Side-chain replacements in a nanobody designed against a LytTR family regulator

The starting design is a 120-residue nanobody (VHH), modelled with all three of its CDR loops against a LytTR family transcriptional regulator from Spirosoma profusum. The structures and binding outcomes described here are predictions, with no experimental measurements behind them.

Target sequence: METIELRGTKSRRRVEIRFIEYCVSDGNYTYVYLKGEQPVLMAKTLLRFAEQLPNFIRIHKGTLVNPAHIIGHRSQKGNVLVCLSGDRALLVSRRRATGFRQQLFGQTN

Starting binder sequence: QVQLVESGGGLVQPGGSLRLSCAASGFNFRFFAMSWVRQAPGEGFEWVSSIYSDGGTEDGDSAKGRFTTSRDDAKNTLYLQMSNLQPEDTGVYYCATGHIPNGKTEAASWGQGTQVTVSS

Backbone model:
Amino acid sequence: METIELRGTKSRRRVEIRFIEYCVSDGNYTYVYLKGEQPVLMAKTLLRFAEQLPNFIRIHKGTLVNPAHIIGHRSQKGNVLVCLSGDRALLVSRRRATGFRQQLFGQTN
Amino acid sequence: QVQLVESGGGLVQPGGSLRLSCAASGFNFRFFAMSWVRQAPGEGFEWVSSIYSDGGTEDGDSAKGRFTTSRDDAKNTLYLQMSNLQPEDTGVYYCATGHIPNGKTEAASWGQGTQVTVSS
């Protein structure tokens, strides 16, 4: 199993990468959303954190998602939304929508 | 389009075993977690298990100690090995995309299901 160290402002811990659901930018900090837990705030930019997570997909300028937690996707008013458990949905920016579909669903023209 | 096709169900005696398969297509299977969910006659949907892209599994209470979930990413196939089956395991077994421990959700893609019947 693969793990990664999360360095918070007051602490650090090692987590299994499969339990990271998604990450959201907050300035120079990153909120890391973990399955079954409160988010962890890291003193690392989303871009720097993403370098450690090559299988995660950037769906919005401020959002990185673990495909292992994607259960589906849908369209809403011309936007693509990524669906996670617990009725959560994350916006895929229009710029990234084609690449997102191609990477996860195989075929686009 | 995402397609999931379950197979391997049937009639088995109590204490017996079955191996279910789910053939997946229309998406990059190796990146997704996958789940098994079942529905007994007249009841709601019960999450059975999930498997992550790294092969790690989580089991619902009904599966612990009896069922083993696996995947073959080269064949785009999800498996459920069931052992020591009992009548309360009777139902339709579905595979679905994602980790869905709360059961049925329209956000996931679902197969049509395969019937498992445990009866003497």

Residues are numbered sequentially along each chain, not by an antibody scheme. The binder's framework Val2 and CDR1 residues Phe27, Asn28, Phe31 and Phe32 cover a largely helical, hydrophobic patch formed by target Pro67, Ile70, Leu104 and Phe105. In CDR2, Tyr52 rests on target Arg18 and Phe19, while Asp54 and Glu58 form salt bridges with target Arg18 and Lys35, respectively. CDR3 reaches the target's loop residue Lys35 and strand residues Ile71 and Cys83. Each step modifies the running best, initially this design, and is compared with it.

Step 1. If binder glutamate 58 is changed to methionine, threonine 97 to serine and alanine 108 to glycine, the predicted verdict is severely impaired binding. Methionine cannot keep the salt bridge from Glu58 to target Lys35. Serine retains a hydroxyl like the one Thr97 offers the backbone of target Ile71, but both it and Gly108 add flexibility. The variant has no reliable placement on the target, and the loss cannot be assigned to one replacement.

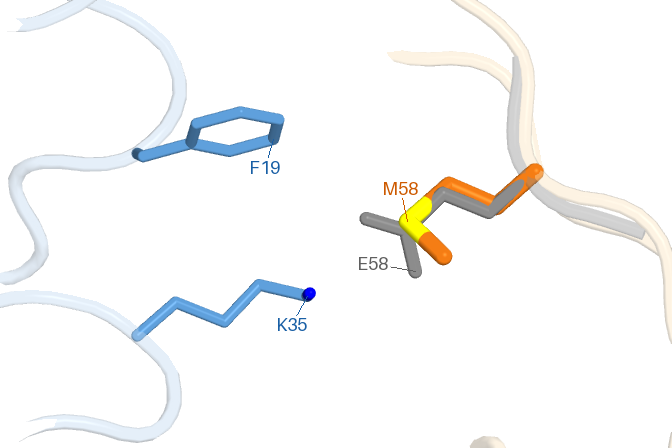
Glutamate 58 to methionine, overlaid on the earlier pose, with the old side chain in gray, the new one in orange, and target Phe19 and Lys35 in blue. Dashes in these pictures mark polar contacts in a single prediction; the text goes by what most predictions agree on, which may be fewer bonds.

Step 2. If we change histidine 99 to tyrosine in CDR3, we see tighter predicted binding. Both residues lie against target Lys35, so the partner is unchanged. The larger ring may cover the lysine's hydrocarbon stem more fully. Tyr99 is carried forward in the new running best.

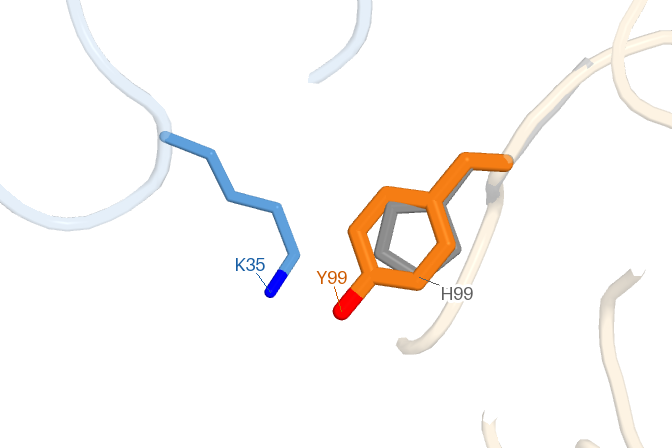
Histidine 99 to tyrosine, beside target Lys35.

Step 3. The binder is modified through tyrosine 52 to phenylalanine and isoleucine 100 to phenylalanine, and its predicted affinity falls steeply. Phe52 keeps target Arg18 but loses Phe19, and Phe100 gives up the contact that Ile100 makes with target Ile71. Both CDR2 salt bridges also disappear. New contacts from binder Tyr99 to target His69 and from binder Pro101 to target Lys35 suggest that the loops shift to a less favorable position.

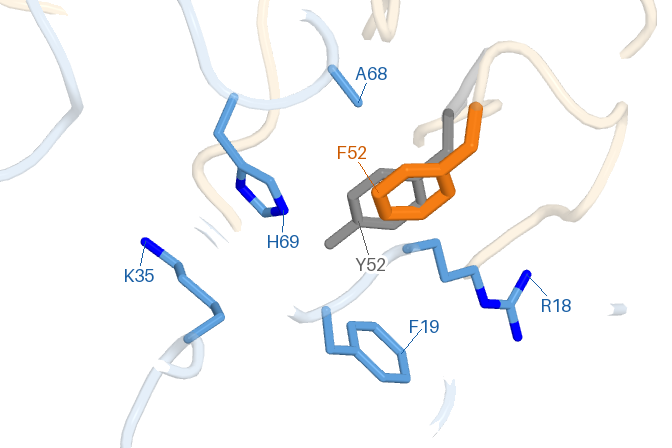
Tyrosine 52 to phenylalanine, with target Arg18, Phe19 and Lys35.

Step 4. The mutant with alanine 108 changed to methionine is classed as strongly affinity-reducing in the prediction. Ala108 only grazes target Ile71, whereas Met108 lies on Ile71 and Gly72, and binder Glu106 now reaches target Ser85 and the Gly86 backbone. However, binder Ala107 leaves target Ile71 and Cys83. The longer side chain appears to displace a close fit that is worth more than the added contacts.

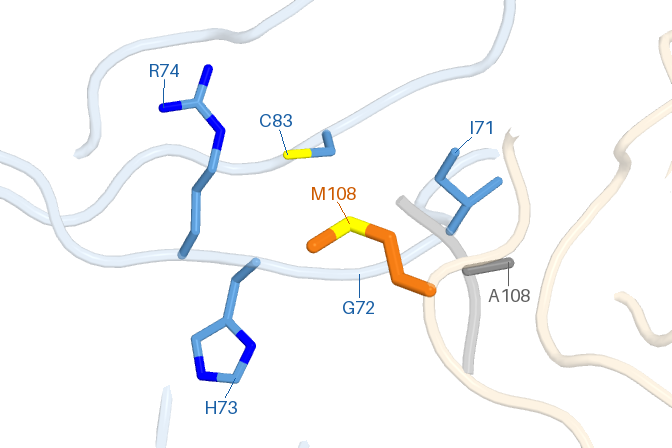
Alanine 108 to methionine, near target Ile71, Gly72 and Cys83.

Step 5. For phenylalanine 31 to methionine, the finding is that predicted binding holds about steady. Met31 meets target Pro67 and Leu104 as the ring does, although a main-chain hydrogen bond to target Ala68 is absent. This CDR1 site seems to accept a flexible hydrophobic chain in place of an aromatic one. The running best keeps Phe31.

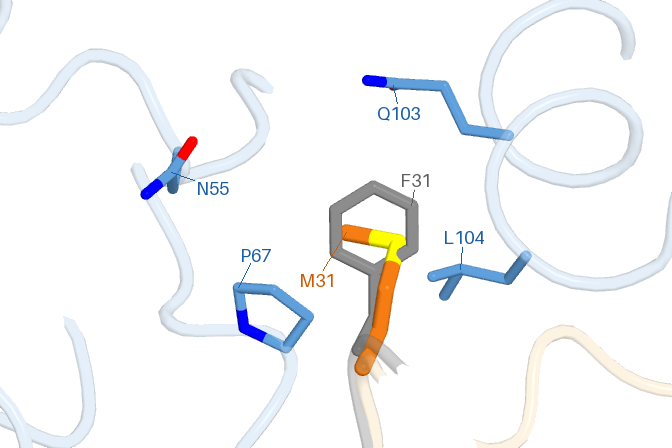
Phenylalanine 31 to methionine, with target Pro67 and Leu104.

Step 6. If tyrosine 52 is changed to leucine and glycine 56 to glutamate, the computed verdict is a large impairment. No dependable complex emerges, so the explanation rests on the old contacts. Leucine removes the ring that spans target Arg18 and Phe19. Glutamate might be expected to suit Arg18, which Gly56 skims, but any such attraction fails to rescue the pair.

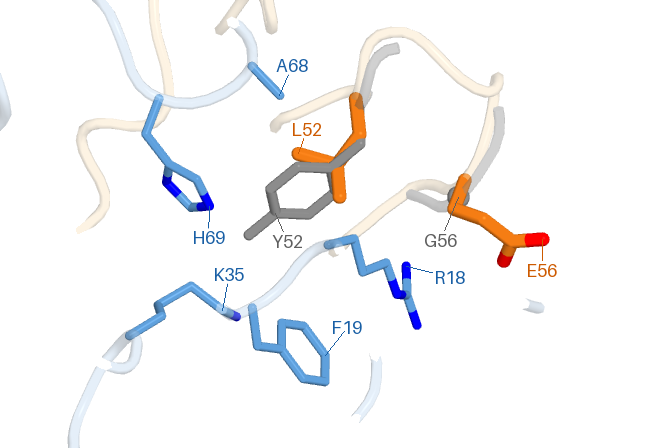
Tyrosine 52 to leucine and glycine 56 to glutamate, near target Arg18 and Phe19.

Step 7. If we change alanine 33 to methionine and aspartate 54 to tryptophan, we see much looser modelled binding. Tryptophan removes the charge that pairs with target Arg18, while methionine adds bulk where Ala33 lightly meets target Ala68. Either could be disruptive, and the variant's position is too uncertain to tell them apart.

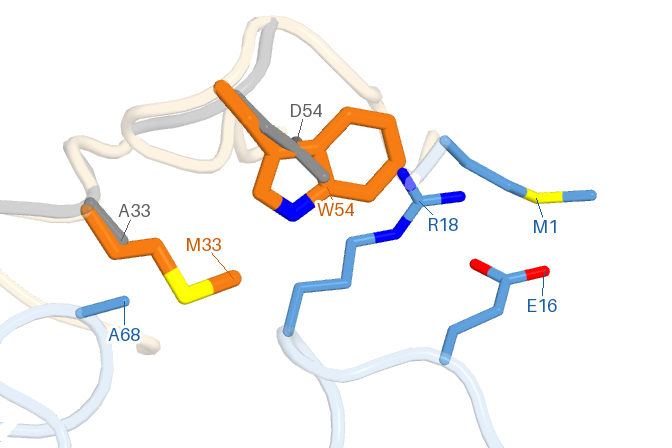
Aspartate 54 to tryptophan and alanine 33 to methionine, overlaid on the earlier pose near target Glu16, Arg18 and Ala68.

Step 8. Through phenylalanine 31 to leucine, tyrosine 52 to isoleucine and aspartate 54 to phenylalanine, the binder's expected affinity falls sharply. The replacements shrink the side chain facing target Pro67 and Leu104, and deprive target Arg18 of both its tyrosine and its acidic partner. The new contacts cannot be established, but hydrophobicity alone seems a poor match for this charged surface.

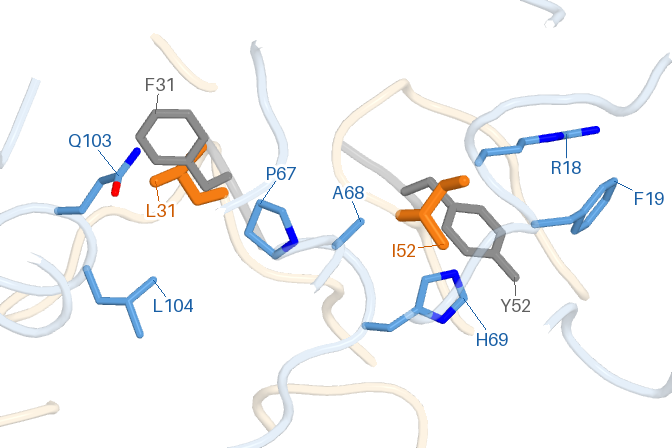
Phenylalanine 31 to leucine and tyrosine 52 to isoleucine, with target Arg18, Phe19, Pro67 and Leu104.

Step 9. The mutant combining glycine 26 to phenylalanine, phenylalanine 32 to leucine and tyrosine 99 to tryptophan is predicted to be strongly affinity-reducing. Binder Phe32 bridges target Ile70, Leu104 and Phe105, a space that leucine may underfill. The other replacements add bulk near target Phe105 and Lys35. With no well-defined binding arrangement, their separate effects remain unknown.

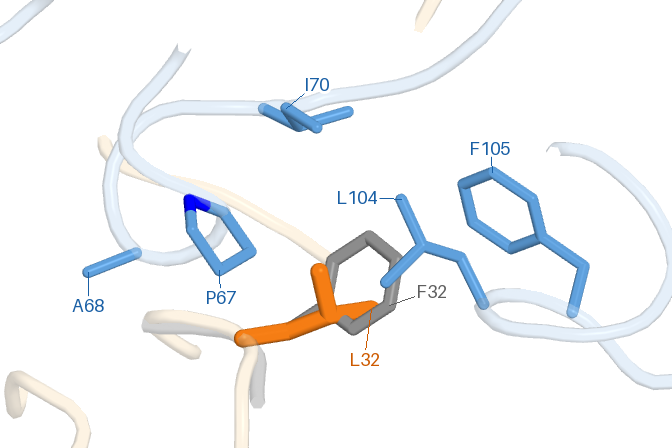
Phenylalanine 32 to leucine, among target Ile70, Leu104 and Phe105.

Step 10. For glycine 26 to alanine, asparagine 28 to valine and phenylalanine 31 to methionine, the upshot is that predicted binding improves. Ala26, like glycine, only brushes target Phe105. Val28 gives up a hydrogen bond to the backbone of target Gln103 but keeps its packing and main-chain bond with Leu104, a natural partner for a nonpolar side chain. Met31 retains target Pro67, Ala68 and Leu104 and adds Asn55. Because Met31 alone is neutral in step 5, the gain probably needs at least one of the other replacements. All three enter the running best.

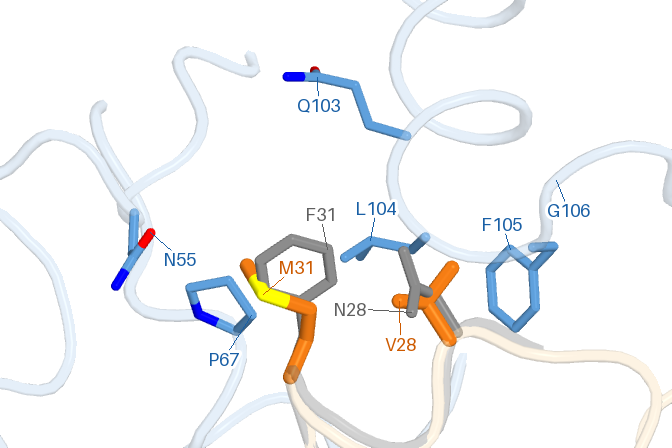
Phenylalanine 31 to methionine and asparagine 28 to valine, with target Asn55, Pro67, Gln103 and Leu104.

Step 11. If glycine 98 is changed to isoleucine, the predicted verdict is greatly impaired binding. Gly98 sits at the edge of contact with target Ile70 and Ile71, next to the hydrogen-bonding binder residue Thr97. The variant cannot be placed with confidence. A branched side chain may lack room here, or may forbid a backbone shape that CDR3 needs.

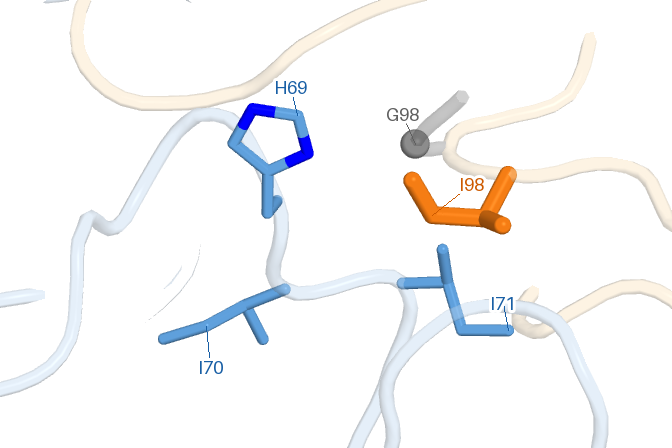
Glycine 98 to isoleucine, overlaid on the earlier pose beside target His69, Ile70 and Ile71.

Step 12. If we change alanine 108 to tyrosine, we see looser predicted binding. The ring extends a marginal contact with target Ile71 into packing across Ile71, Gly72 and Cys83, but binder Ala107 again loses Ile71 and Cys83. The parallel with step 4 suggests that a large residue at 108 competes with its own neighbor.

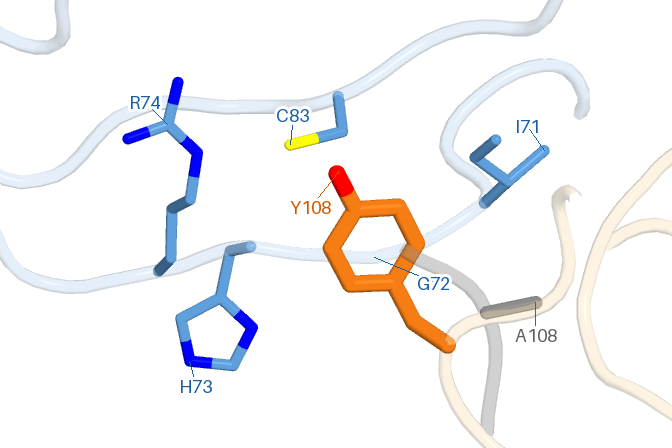
Alanine 108 to tyrosine, near target Ile71, Gly72 and Cys83.

Step 13. The binder is modified through glycine 98 to glutamate and proline 101 to phenylalanine, and its computed affinity drops markedly. No trustworthy pose remains. Glutamate would bring charge and bulk close to the nonpolar target Ile70 and Ile71, which fits the need for glycine suggested by step 11. Pro101 has no persistent target contact, although replacing it could also reshape the loop.

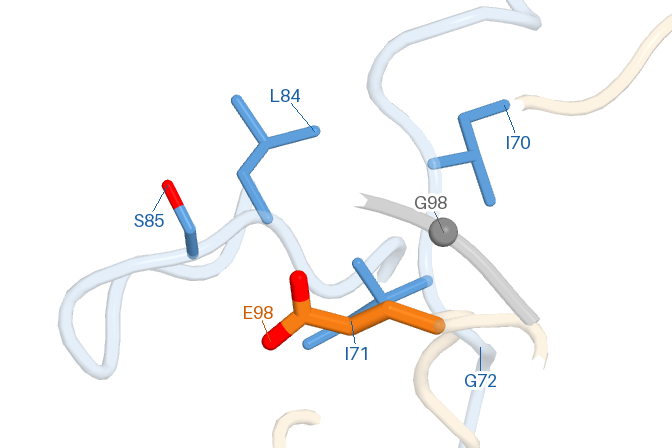
Glycine 98 to glutamate, overlaid on the earlier pose near target Ile70, Ile71 and Gly72.

Step 14. The mutant with tyrosine 99 changed to methionine is classed as greatly reducing predicted affinity. Tyr99 rests firmly on target Lys35, whereas Met99 makes only glancing contact with Lys35, Ala68, His69, Ile71 and Ser85. A flat ring apparently supports the lysine in a way that a flexible chain does not.

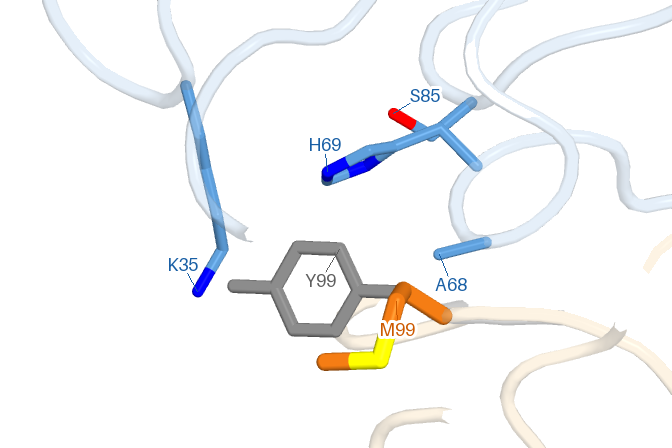
Tyrosine 99 to methionine, with target Lys35, Ala68, His69 and Ser85.

Step 15. For alanine 26 to tryptophan, tyrosine 52 to valine and threonine 105 to lysine, the finding is that modelled binding deteriorates severely. Binder Ala26 and Thr105 only skim target Phe105 and Ile71, respectively, while Tyr52 lies across target Arg18 and Phe19. The variant's contacts are unresolved. Loss of the tyrosine is a plausible cause, as in steps 3, 6 and 8, though none of these variants isolates it.

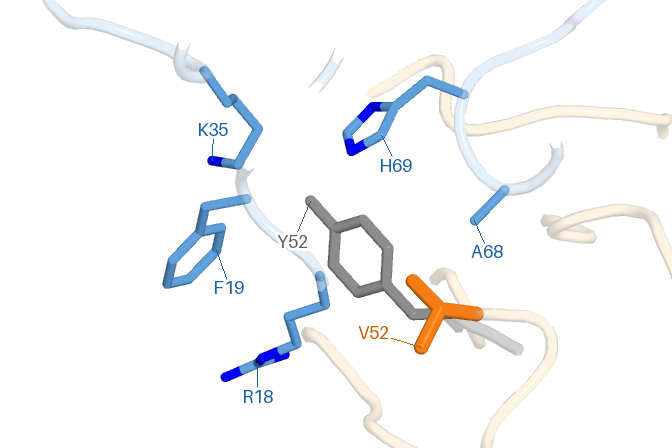
Tyrosine 52 to valine, with target Arg18, Phe19 and Lys35.

Step 16. If alanine 26 is changed to glycine, valine 28 to asparagine and tyrosine 99 to tryptophan, the expected verdict is heavily impaired binding. The contacts do little to explain it: Gly26 remains peripheral, Asn28 holds target Leu104, and Trp99 still meets target Lys35. The variant undoes part of step 10 and differs from that of step 5 only by Trp99, so both the reversions and the larger ring may contribute.

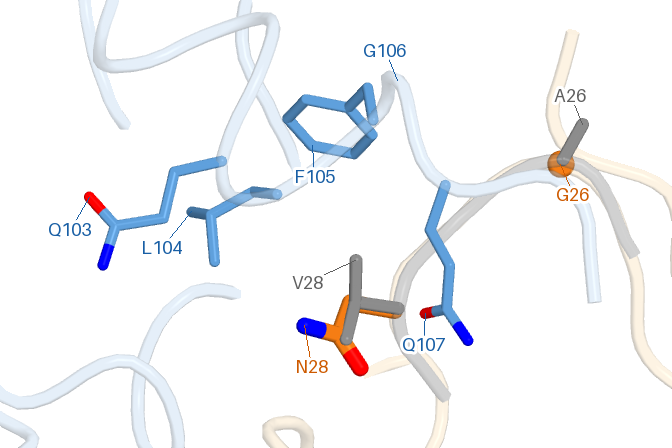
Valine 28 to asparagine and alanine 26 to glycine, along target Gln103 to Gln107.

Step 17. If we change glycine 56 to tyrosine and threonine 105 to proline, we see tighter predicted binding. Two marginal contacts become substantial, with Tyr56 on target Arg18 and Phe19 and Pro105 on target Ile71. The aromatic ring suits both the flat charged group of arginine and the phenyl group, while nonpolar proline may also steady CDR3. Binder Ala108 settles onto target Ile71 as binder Ile100 leaves it, and Met31 loses target Asn55. Both replacements are kept, and neither can be credited alone.

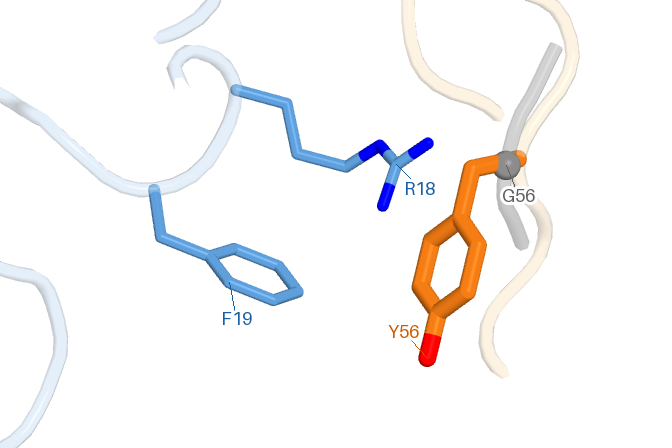
Glycine 56 to tyrosine, beside target Arg18 and Phe19.

The design from step 17 is the best overall and is predicted to bind far better than the start, with a confidently modelled interface. It carries Ala26, Val28, Met31, Tyr56, Tyr99 and Pro105.

Final binder sequence: QVQLVESGGGLVQPGGSLRLSCAASAFVFRMFAMSWVRQAPGEGFEWVSSIYSDGYTEDGDSAKGRFTTSRDDAKNTLYLQMSNLQPEDTGVYYCATGYIPNGKPEAASWGQGTQVTVSS

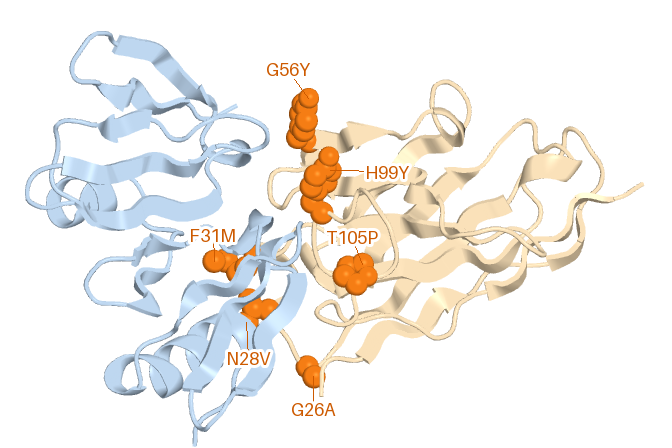
The final complex, with the target in pale blue, the binder in pale orange, and side chains that differ from the start as orange spheres.

The predictions favor nonpolar cover for target Pro67, Ile70, Leu104 and Phe105, supplied by binder Val2, Phe27, Val28, Phe32 and either methionine or phenylalanine at 31. Around target Arg18, Phe19 and Lys35, they favor tyrosines at binder positions 52, 56 and 99 together with the acidic Asp54 and Glu58; in the final model, Tyr52 also hydrogen-bonds to Lys35. At target Ile71 and Cys83, they favor compact binder residues, with Thr97 bonding to the backbone and Pro105, Ala107 and Ala108 fitting closely.

Single replacements argue against bulk at binder positions 98 and 108 and against a flexible chain in place of the ring at 99. Combined replacements argue, less directly, against tryptophan at 99 and against removing Phe32, Tyr52 or either salt bridge. Added contact is not favored where it displaces Ala107 from the target's strands.